# Fitting an antibody around a tryptophan on a DUF5071 protein

A tryptophan sits on a helix of the DUF5071 domain-containing protein from Mesorhizobium, in a site it shares with a histidine, a leucine and a stretch rich in acidic residues. This site is the target for an antibody Fv, which we follow as mutations are tried on the baseline, the best design so far. All structures and outcomes here are computed predictions, and none has been measured.

Target sequence: MIDLQSLLPRDKYDLDSIPLIVKAGYPAIAPILDELLDWTADGNWPVARPLADFFVTLGPPLIDPISQVLQGTDGTQKWHCINLIVQRLPTDILRGLEKDLRRLADYPSDDDRREEVDVEAREILLRLEPVQT

Starting antibody: VH: QVQLVESGGGLVKPGGSLRLSCAASGFTFSNGSMSWVRQAPGKGLEWVGRIKSKAYGATTDYAAPVKGRFTFSRDDSKNTLYLQMSSLKTEDTALYYCTTRRVLGFWSYEKKEYWGQGTLVTVSS VL: DIQMTQSPSSLSASVGDRVTITCRASQSIYIRLNWYQQKPGKAPKFLIYAFFFLAGGVPSRFRGSGSGTDFTLTISSLQPEDFATYYCQQYRYGQYTFGQGTKVEIK

Predicted starting complex, target first:
Amino acid sequence: MIDLQSLLPRDKYDLDSIPLIVKAGYPAIAPILDELLDWTADGNWPVARPLADFFVTLGPPLIDPISQVLQGTDGTQKWHCINLIVQRLPTDILRGLEKDLRRLADYPSDDDRREEVDVEAREILLRLEPVQT
Amino acid sequence: QVQLVESGGGLVKPGGSLRLSCAASGFTFSNGSMSWVRQAPGKGLEWVGRIKSKAYGATTDYAAPVKGRFTFSRDDSKNTLYLQMSSLKTEDTALYYCTTRRVLGFWSYEKKEYWGQGTLVTVSS
Amino acid sequence: DIQMTQSPSSLSASVGDRVTITCRASQSIYIRLNWYQQKPGKAPKFLIYAFFFLAGGVPSRFRGSGSGTDFTLTISSLQPEDFATYYCQQYRYGQYTFGQGTKVEIK
């Protein structure tokens, strides 16, 4: 039995944790996926990019944890979640987030507008629409 | 093909006014944000401002040097972006570009940014 | 306002060289940094967004990196078509501020 808490990065510089997380993989890391996602909240953290790279490979299991971030109150974290992860997802996975993306685009909070989360969400939604001639 | 064509540039005296247009085609203009960027001869790029789509109330952000003197507007029925300039100064002399960013592709998405060729504004006595 | 400072102002390099250009923001912009390439007489070309993602059609020899307020554009093996001026641009808080540019000249 792997102690899943020991797989979490010890700090924002703990790059050595990343290969262990990737090796454990899904579904083993499922119980800590929400906590791992929090380590992408600031794109300047050295662990953020390698974790985001791993997350974009997970497919459907990522939908609910991302949806919870997008329903939260932290516009900076939402912006990073969108730019590091969501914008990189295949269209079939993006459709599982469409409700959240439409809410952010159409009904942004003041913080969402300030951080331009609404702008980024709308850009992604354009990928889900038919091509115009 | 996405195309942007600026027009309306010319020679104007300090204190004067001028209206630039950016005609757009090849994409859904009404859902895109549009920007103006200028470049004085032999100098670097300078962001002038942005107007968001009507879904965001067509709100605008301006660079400090032009705030209060420049006004953006858009006419989605004509696929046209406008830049109204007033109280022009010699330091406003530049080639003015309009730009927009689009996301392309389905499986392997990519971002591209489209620029017009620019329209020259010269502010001189 | 956020100020962007590029260095160097210009550089000369040979085909095949590794070229590094730096850009410093006066305050935190997180990852909100674009890079642009401009050749004489042409409109700028969008190279990189969110400091490390390549725009569509950009060759993999271009790489963005950075930490905090300091960002770097690297060309791993300079090609003749890479002679240009390069601009960084920050885009936090609805303001889009360019650096002053770096001219890359081929020896």
């Amino acid at each position: 039995m792997i102690d899943l808490q020991s797989l979490l990065p010890r700090d924002k510089y703990d790059l050595d944790s990343i290969p262990l997380i990737v090796k454990a993989g899904y579904p083993a890391i499922a119980p800590i996926l929400d906590e791992l996602l929090d380590w992408t909240a600031d794109g300047n953290w050295p662990v953020a990019r390698p974790l985001a790279d791993f997350f974009v490979t997970l497919g459907p299991p990522l939908i609910d944890p991302i949806s919870q971030v997008l329903q939260g109150t932290d516009g900076t974290q939402k912006w990073h979640c969108i730019n590091l992860i969501v914008q990189r997802l295949p269209t079939d996975i993006l459709r599982g987030l469409e409700k959240d993306l439409r809410r952010l685009a159409d009904y942004p909070s003041d913080d969402d507008r300030r951080e331009e989360v609404d702008v980024e969400a709308r850009e992604i939604l354009l990928r889900l629409e038919p091509v115009q001639t | 093909q996405v195309q942007l064509v600026e027009s309306g540039g010319g020679l104007v005296k300090p204190g004067g006014s001028l209206r630039l247009s950016c005609a757009a085609s090849g994409f859904t203009f009404s859902n895109g944000s549009m920007s103006w960027v200028r470049q004085a001869p032999g100098k670097g790029l300078e962001w002038v401002g942005r107007i968001k789509s009507k879904a965001y109330g067509a709100t605008t952000d301006y660079a400090a040097p032009v705030k209060g003197r420049f006004t953006f507007s858009r006419d989605d029925s004509k696929n046209t972006l406008y830049l109204q300039m007033s109280s022009l100064k010699t330091e406003d002399t530049a080639l003015y570009y309009c730009t927009t960013r689009r996301v392309l592709g389905f499986w392997s998405y990519e971002k591209k940014e489209y620029w017009g060729q620019g329209t020259l504004v010269t502010v001189s006595s | 306002d956020i100020q962007m400072t590029q260095s160097p102002s210009s550089l000369s390099a040979s085909v095949g060289d590794r070229v590094t250009i730096t850009c410093r923001a006066s305050q935190s912009i997180y990852i909100r940094l674009n890079w642009y390439q401009q050749k004489p007489g042409k409109a700028p070309k969008f190279l990189i967004y969110a400091f490390f993602f390549l725009a569509g059609g950009v060759p993999s020899r271009f790489r963005g990196s950075g930490s905090g307020t300091d960002f770097t554009l690297t060309i791993s093996s300079l090609q003749p078509e890479d002679f240009a001026t390069y601009y960084c641009q920050q885009y936090r808080y609805g303001q889009y501020t360019f650096g002053q540019g770096t001219k890359v000249e081929i020896k």

H: and L: mark the antibody's heavy and light chains, and target residues have no prefix. Numbering runs sequentially along each chain and follows no antibody scheme.

At the start, the light chain surrounds that tryptophan, Trp79, while the heavy chain lies mostly along the stretch from Glu116 to Arg127.

## The heavy-chain loops and CDR-L2

Step 1 puts leucine in place of H:Glu110, a CDR-H3 residue with no lasting target contact. Predicted affinity holds level, and the baseline stays. The variant's pose is too uncertain to show what the leucine does.

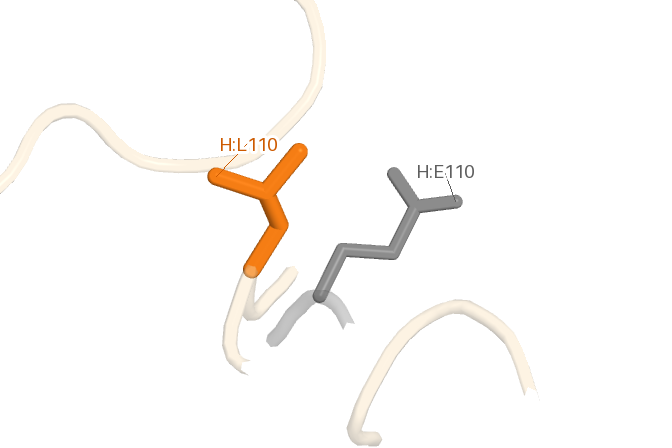
Leucine in place of H:Glu110, with no target residue near enough to draw; close-ups show old side chains in gray, new ones in orange and target residues in blue. These views use one predicted model apiece and draw its polar contacts as dashes; a bond that most other predictions lack is treated as absent in the text.

Step 2 tries leucine in place of H:Tyr56, serine in place of H:Phe106, proline in place of H:Trp107 and tryptophan in place of L:Phe52. The CDR-H2 tyrosine lies against Arg122 and hydrogen-bonds to the Asp118 backbone. H:Phe106 touches Thr91, H:Trp107 has no regular partner, and L:Phe52 rests on Arg49 and Leu84.

Predicted affinity rises sharply, and all four mutations enter the baseline. H:Leu56 nestles among Ala105, Asp118, Val119 and Arg122, while H:Lys52 gains a salt bridge to Asp118. L:Trp52 keeps its predecessor's partners, and the serine and proline make no lasting contact. A smaller residue may let CDR-H2 settle better, but no single mutation can take the credit.

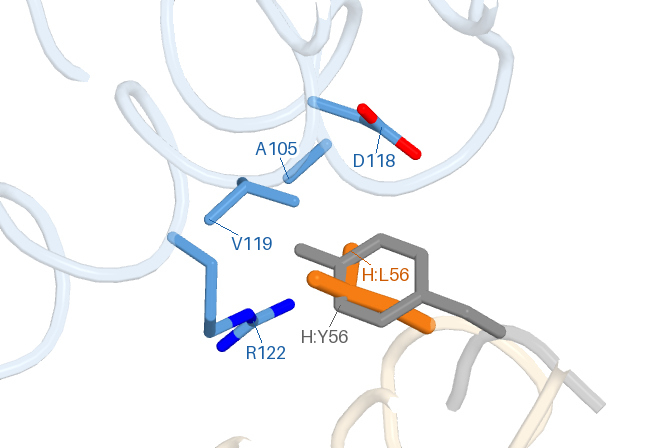
Leucine in place of H:Tyr56, with target residues Ala105, Asp118, Val119 and Arg122.

Step 3 combines tyrosine in place of H:Leu56, phenylalanine in place of L:Tyr49, proline in place of L:Phe53 and arginine in place of L:Gly94. The leucine has the contacts just described, and L:Phe53 covers Leu84 and Arg88. L:Tyr49 only grazes Gln87, as L:Gly94 does Arg114 and Glu116.

The set is predicted to destabilize the complex greatly and is dropped. No reliable pose emerges, so the cause is unclear, though proline could distort CDR-L2.

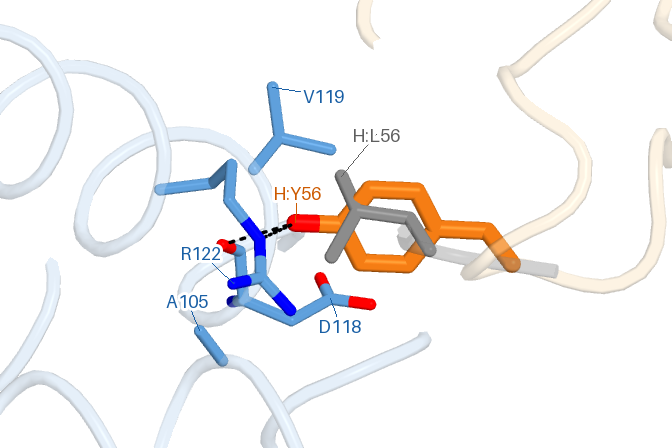
Tyrosine in place of H:Leu56, with target residues Ala105, Asp118, Val119 and Arg122.

## The light chain around Trp79

Step 4 introduces leucine in place of H:Tyr109, isoleucine in place of L:Ser28, and histidine in place of both L:Tyr30 and L:Arg32. H:Tyr109 leans on Arg127. In CDR-L1, the serine brushes Asn44, the tyrosine spans Asp42, Thr76 and His80, and the arginine lies against Trp79 while holding Glu115 by a salt bridge and a hydrogen bond to its backbone.

Predicted affinity falls, so the baseline stands. L:His30 hydrogen-bonds to Asp42 and Asn44, H:Leu109 meets Arg88, and L:Ile28 finds no steady partner. L:His32 keeps Trp79 but loses Glu115, a plausible cost of a shorter, mostly neutral side chain, although the other mutations may contribute.

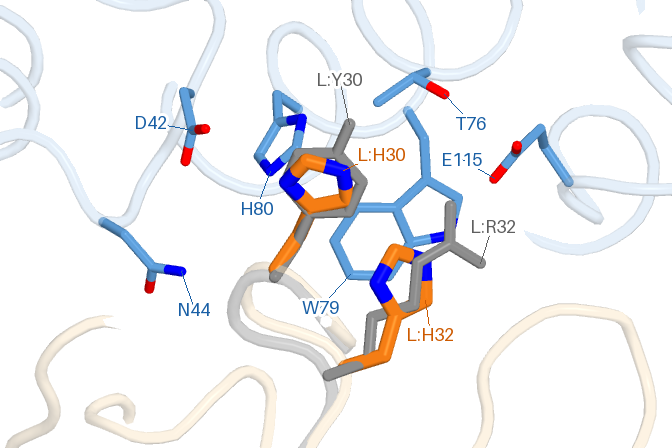
Histidines in place of L:Tyr30 and L:Arg32, with target residues including Asp42, Trp79, His80 and Glu115.

Step 5 puts threonine in place of L:Tyr91, which touches Trp79 from CDR-L3. There is little change in predicted affinity, and the tyrosine stays. Threonine leaves Trp79 and merely skims Glu116, suggesting that this ring contact is dispensable.

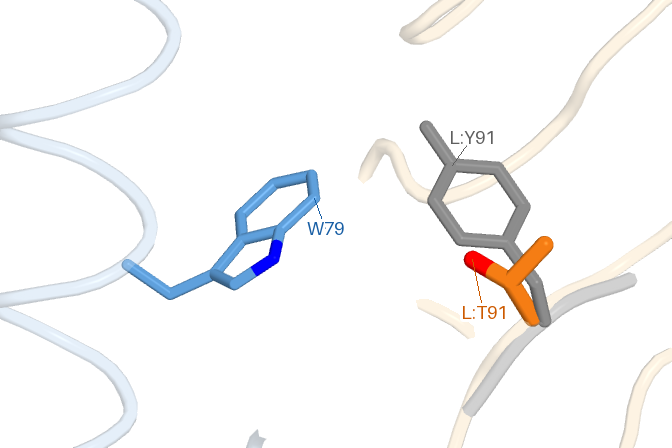
Threonine in place of L:Tyr91, with the target's Trp79.

Step 6 brings tryptophan in place of H:Tyr109, leucine in place of L:Ile31, lysine in place of L:Arg32 and phenylalanine in place of L:Trp52. The isoleucine sits among Gly43, Trp79, His80 and Leu84. As before, the tyrosine meets Arg127, the arginine Trp79 and Glu115, and the tryptophan Arg49 and Leu84.

Predicted affinity is essentially unchanged, and nothing is carried forward. Each replacement keeps the same target partners, which may explain the tie, though gains and losses could also be cancelling.

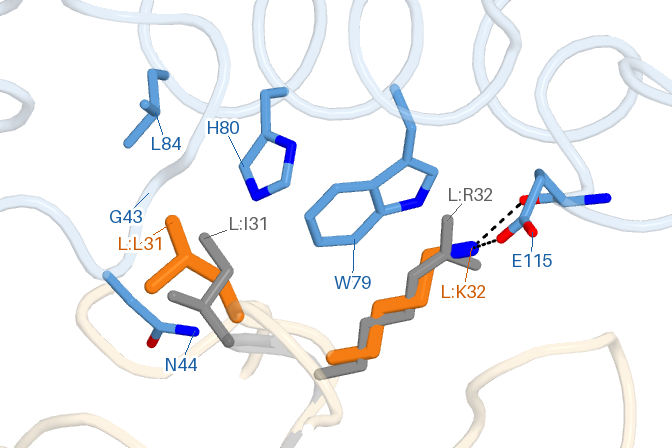
Leucine in place of L:Ile31 and lysine in place of L:Arg32, with target residues including Trp79, His80, Leu84 and Glu115.

Step 7 tests arginine in place of L:Tyr30, the ring over Asp42, Thr76 and His80. The mutation is predicted to destabilize the complex and is set aside. Arginine forms a salt bridge with Asp42 and still touches His80, but loses Thr76. The ring's broad packing seems to be worth more here than a charge pair.

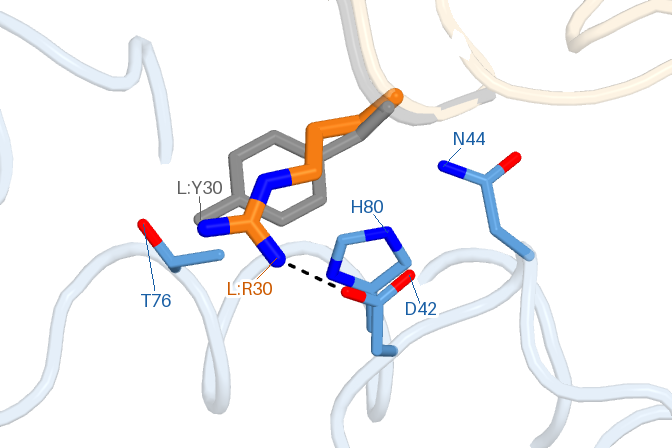
Arginine in place of L:Tyr30, with target residues Asp42, Asn44, Thr76 and His80.

Step 8 isolates lysine in place of L:Arg32, the link between Trp79 and Glu115. Predicted affinity falls steeply, and arginine remains.

Lysine preserves the Trp79 contact, salt bridge and hydrogen bond, but no longer packs against Glu115, and L:Tyr96 loses its packing with Glu116. These modest changes hardly explain so large a drop. Arginine's flat guanidinium group may fit this spot better, in which case the other mutations in step 6 presumably compensate for the same swap.

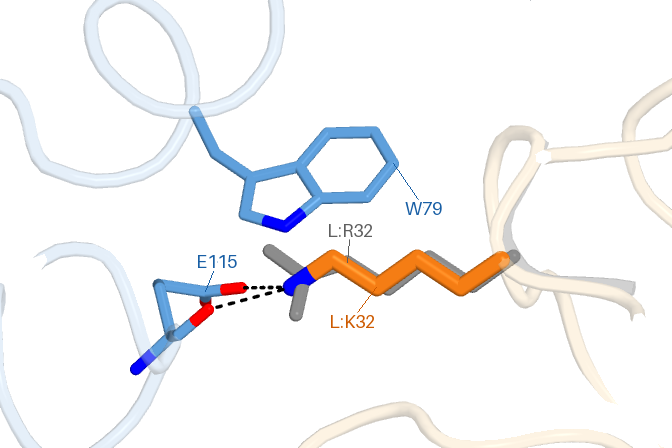
Lysine in place of L:Arg32, with target residues Trp79 and Glu115.

Step 9 uses methionine in place of L:Tyr30, phenylalanine in place of L:Tyr49, asparagine in place of L:Tyr91 and threonine in place of L:Gly94. L:Tyr30 covers Asp42, Thr76 and His80, and L:Tyr91 meets Trp79. L:Tyr49 just reaches Gln87, and the glycine skirts Arg114 and Glu116.

Together they lower predicted affinity and are discarded. Methionine keeps the old ring's partners and phenylalanine settles against Gln87, but neither new CDR-L3 residue holds a contact, and L:Tyr96 again loses its Glu116 packing. The missing ring at L:30 or a disturbed CDR-L3 could be responsible.

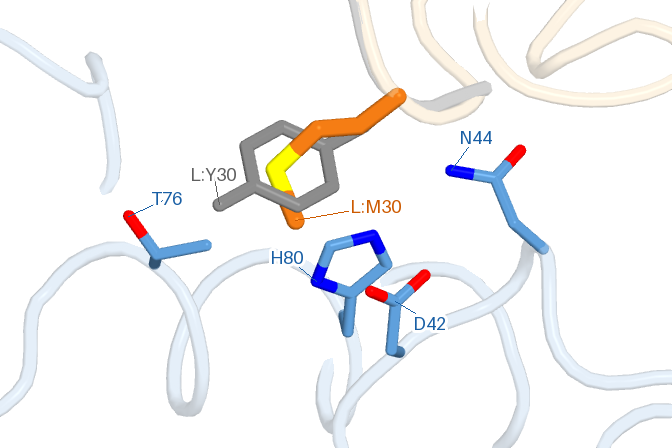
Methionine in place of L:Tyr30, with target residues Asp42, Asn44, Thr76 and His80.

## The edges of CDR-L3 and CDR-L2

Step 10 puts glycine in place of L:Tyr93, which rests on Arg114. Predicted affinity rises, and the glycine joins the baseline.

It only grazes Arg114 and Glu115, but neighboring L:Gly94 now makes a backbone-to-backbone hydrogen bond with Arg114, and H:Lys52 bonds to the Arg113 backbone. A more flexible loop may seat well enough to outweigh the loss of a salt bridge between L:Arg92 and Glu115.

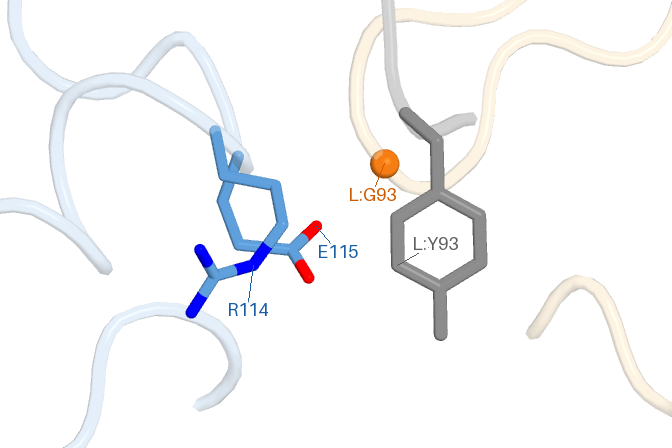
Glycine in place of L:Tyr93, with target residues Arg114 and Glu115.

Step 11 tries alanine in place of L:Phe51, a CDR-L2 residue without a consistent target contact. This is predicted to stabilize the complex substantially, and the variant becomes the baseline.

Alanine has no steady partner either. Elsewhere, L:Tyr49 hydrogen-bonds to Gln87 and L:Arg32 regains packing on Glu115 that lapses in step 10, while H:Arg101 loses a salt bridge to Glu120. The benefit appears indirect, perhaps because removing bulk lets the neighboring loops settle.

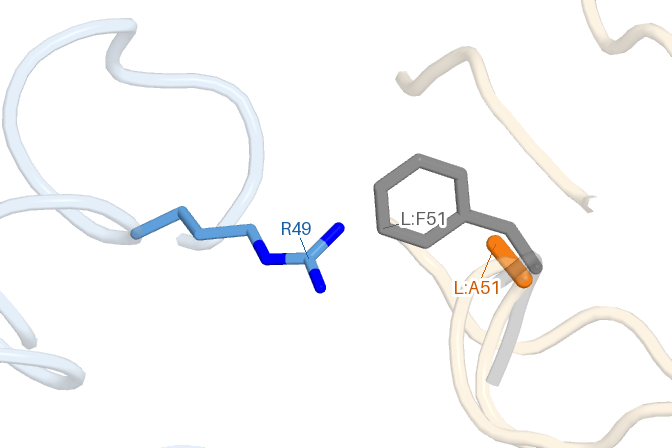
Alanine in place of L:Phe51, with the target's Arg49.

## The stretch from Glu115 to Arg127

Step 12 combines lysine in place of H:Gly105, tyrosine in place of H:Lys111, lysine in place of L:Arg32 and aspartate in place of L:Tyr91. The glycine has no lasting contact, while H:Lys111 forms salt bridges with Glu120 and Glu123. Both light-chain residues touch Trp79, and the arginine also holds Glu115.

A large fall in predicted affinity leaves the baseline in place. H:Tyr111 meets Gln87 instead of the glutamates, L:Lys32 lacks the bond to the Glu115 backbone, and H:Lys105 stays unengaged. L:Asp91 brings a negative charge near Glu116. A poorer match to this acidic surface is a likely cause, though the mutations cannot be separated.

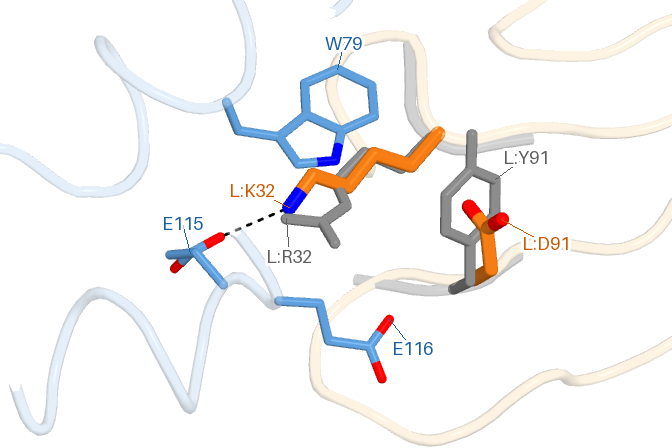
Lysine in place of L:Arg32 and aspartate in place of L:Tyr91, with target residues Trp79, Glu115 and Glu116.

Step 13 puts glycine in place of H:Tyr109, which now lies on Arg127 and hydrogen-bonds to its backbone and to Thr91. Predicted affinity barely moves, and the baseline keeps its tyrosine. Glycine retains only a faint touch on Arg127, so those bonds apparently add little net stability.

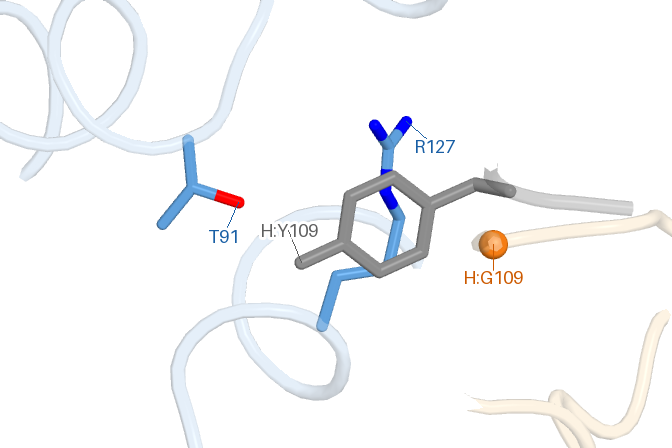
Glycine in place of H:Tyr109, with target residues Thr91 and Arg127.

Step 14 tests alanine in place of H:Leu56, which sits among Ala105, Asp118, Val119 and Arg122. The complex is predicted to be about as stable as before, and leucine is retained. Alanine scarcely reaches Arg122, so leucine's packing seems inessential. If this position contributes in step 2, removing tyrosine may be what matters.

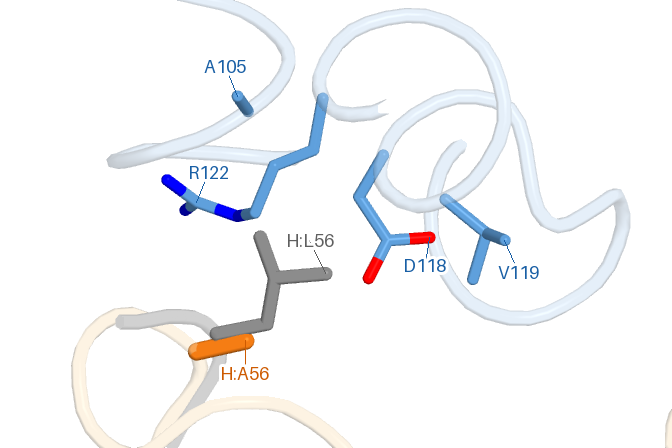
Alanine in place of H:Leu56, with target residues Ala105, Asp118, Val119 and Arg122.

Step 15 introduces leucine in place of H:Lys111, asparagine in place of L:Arg32, isoleucine in place of L:Tyr91 and lysine in place of L:Gly93. H:Lys111 pairs with Glu120 and Glu123, and L:Arg32 with Glu115. The arginine and tyrosine flank Trp79, and the glycine brushes Arg114 and Glu115.

Predicted affinity falls sharply, and none is kept. Without a dependable pose the new contacts are unknown, but removing the positive partners of those glutamates is a reasonable suspect.

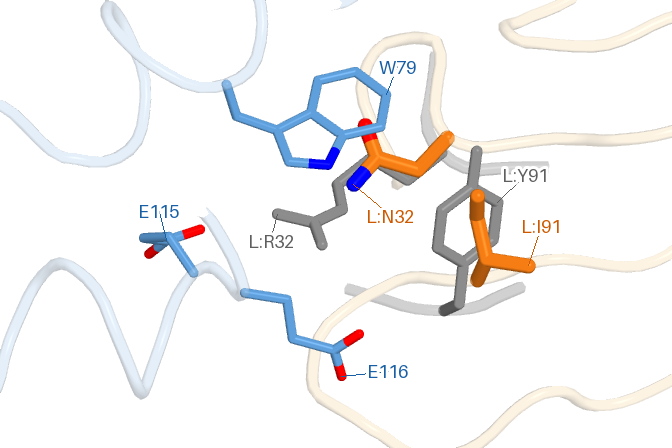
Asparagine in place of L:Arg32 and isoleucine in place of L:Tyr91, with target residues Trp79, Glu115 and Glu116.

## The whole interface

The best design is the baseline from step 11. It carries H:Leu56, H:Ser106, H:Pro107 and L:Trp52 from step 2, plus L:Gly93 and L:Ala51. Its interface is confidently modelled, and its predicted affinity is far above the starting antibody's.

Final antibody: VH: QVQLVESGGGLVKPGGSLRLSCAASGFTFSNGSMSWVRQAPGKGLEWVGRIKSKALGATTDYAAPVKGRFTFSRDDSKNTLYLQMSSLKTEDTALYYCTTRRVLGSPSYEKKEYWGQGTLVTVSS VL: DIQMTQSPSSLSASVGDRVTITCRASQSIYIRLNWYQQKPGKAPKFLIYAAWFLAGGVPSRFRGSGSGTDFTLTISSLQPEDFATYYCQQYRGGQYTFGQGTKVEIK

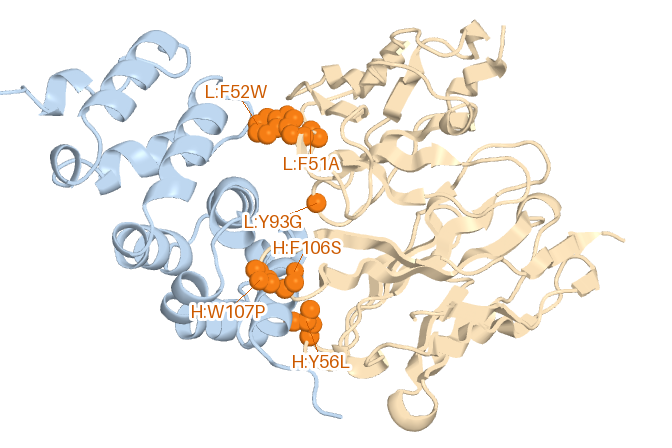
The final complex, with the target in pale blue, the antibody in pale orange and side chains that differ from the start as orange spheres.

The predictions favor a binder anchored by CDR-L1. That means arginine at L:32 to join Trp79 and Glu115, tyrosine at L:30 across Asp42, Thr76 and His80, and a branched hydrophobic residue at L:31. Aromatics at L:52 and L:53 cover Leu84 and nearby arginines, while H:Arg50, H:Lys52 and H:Lys111 supply positive charge for Glu116, Asp118, Glu120 and Glu123. Among these positions, only L:30 and L:32 are tested by single mutations.

Beside these contacts, the predictions favor small residues: alanine at L:51 and glycine at L:93. Leucine or alanine serves at H:56, and the rings at H:109 and L:91 each appear optional. Avoid replacing L:Arg32, even with lysine, or trading the L:30 ring for a salt bridge, and be wary of stripping positive charge from the face that meets the target's acidic stretch.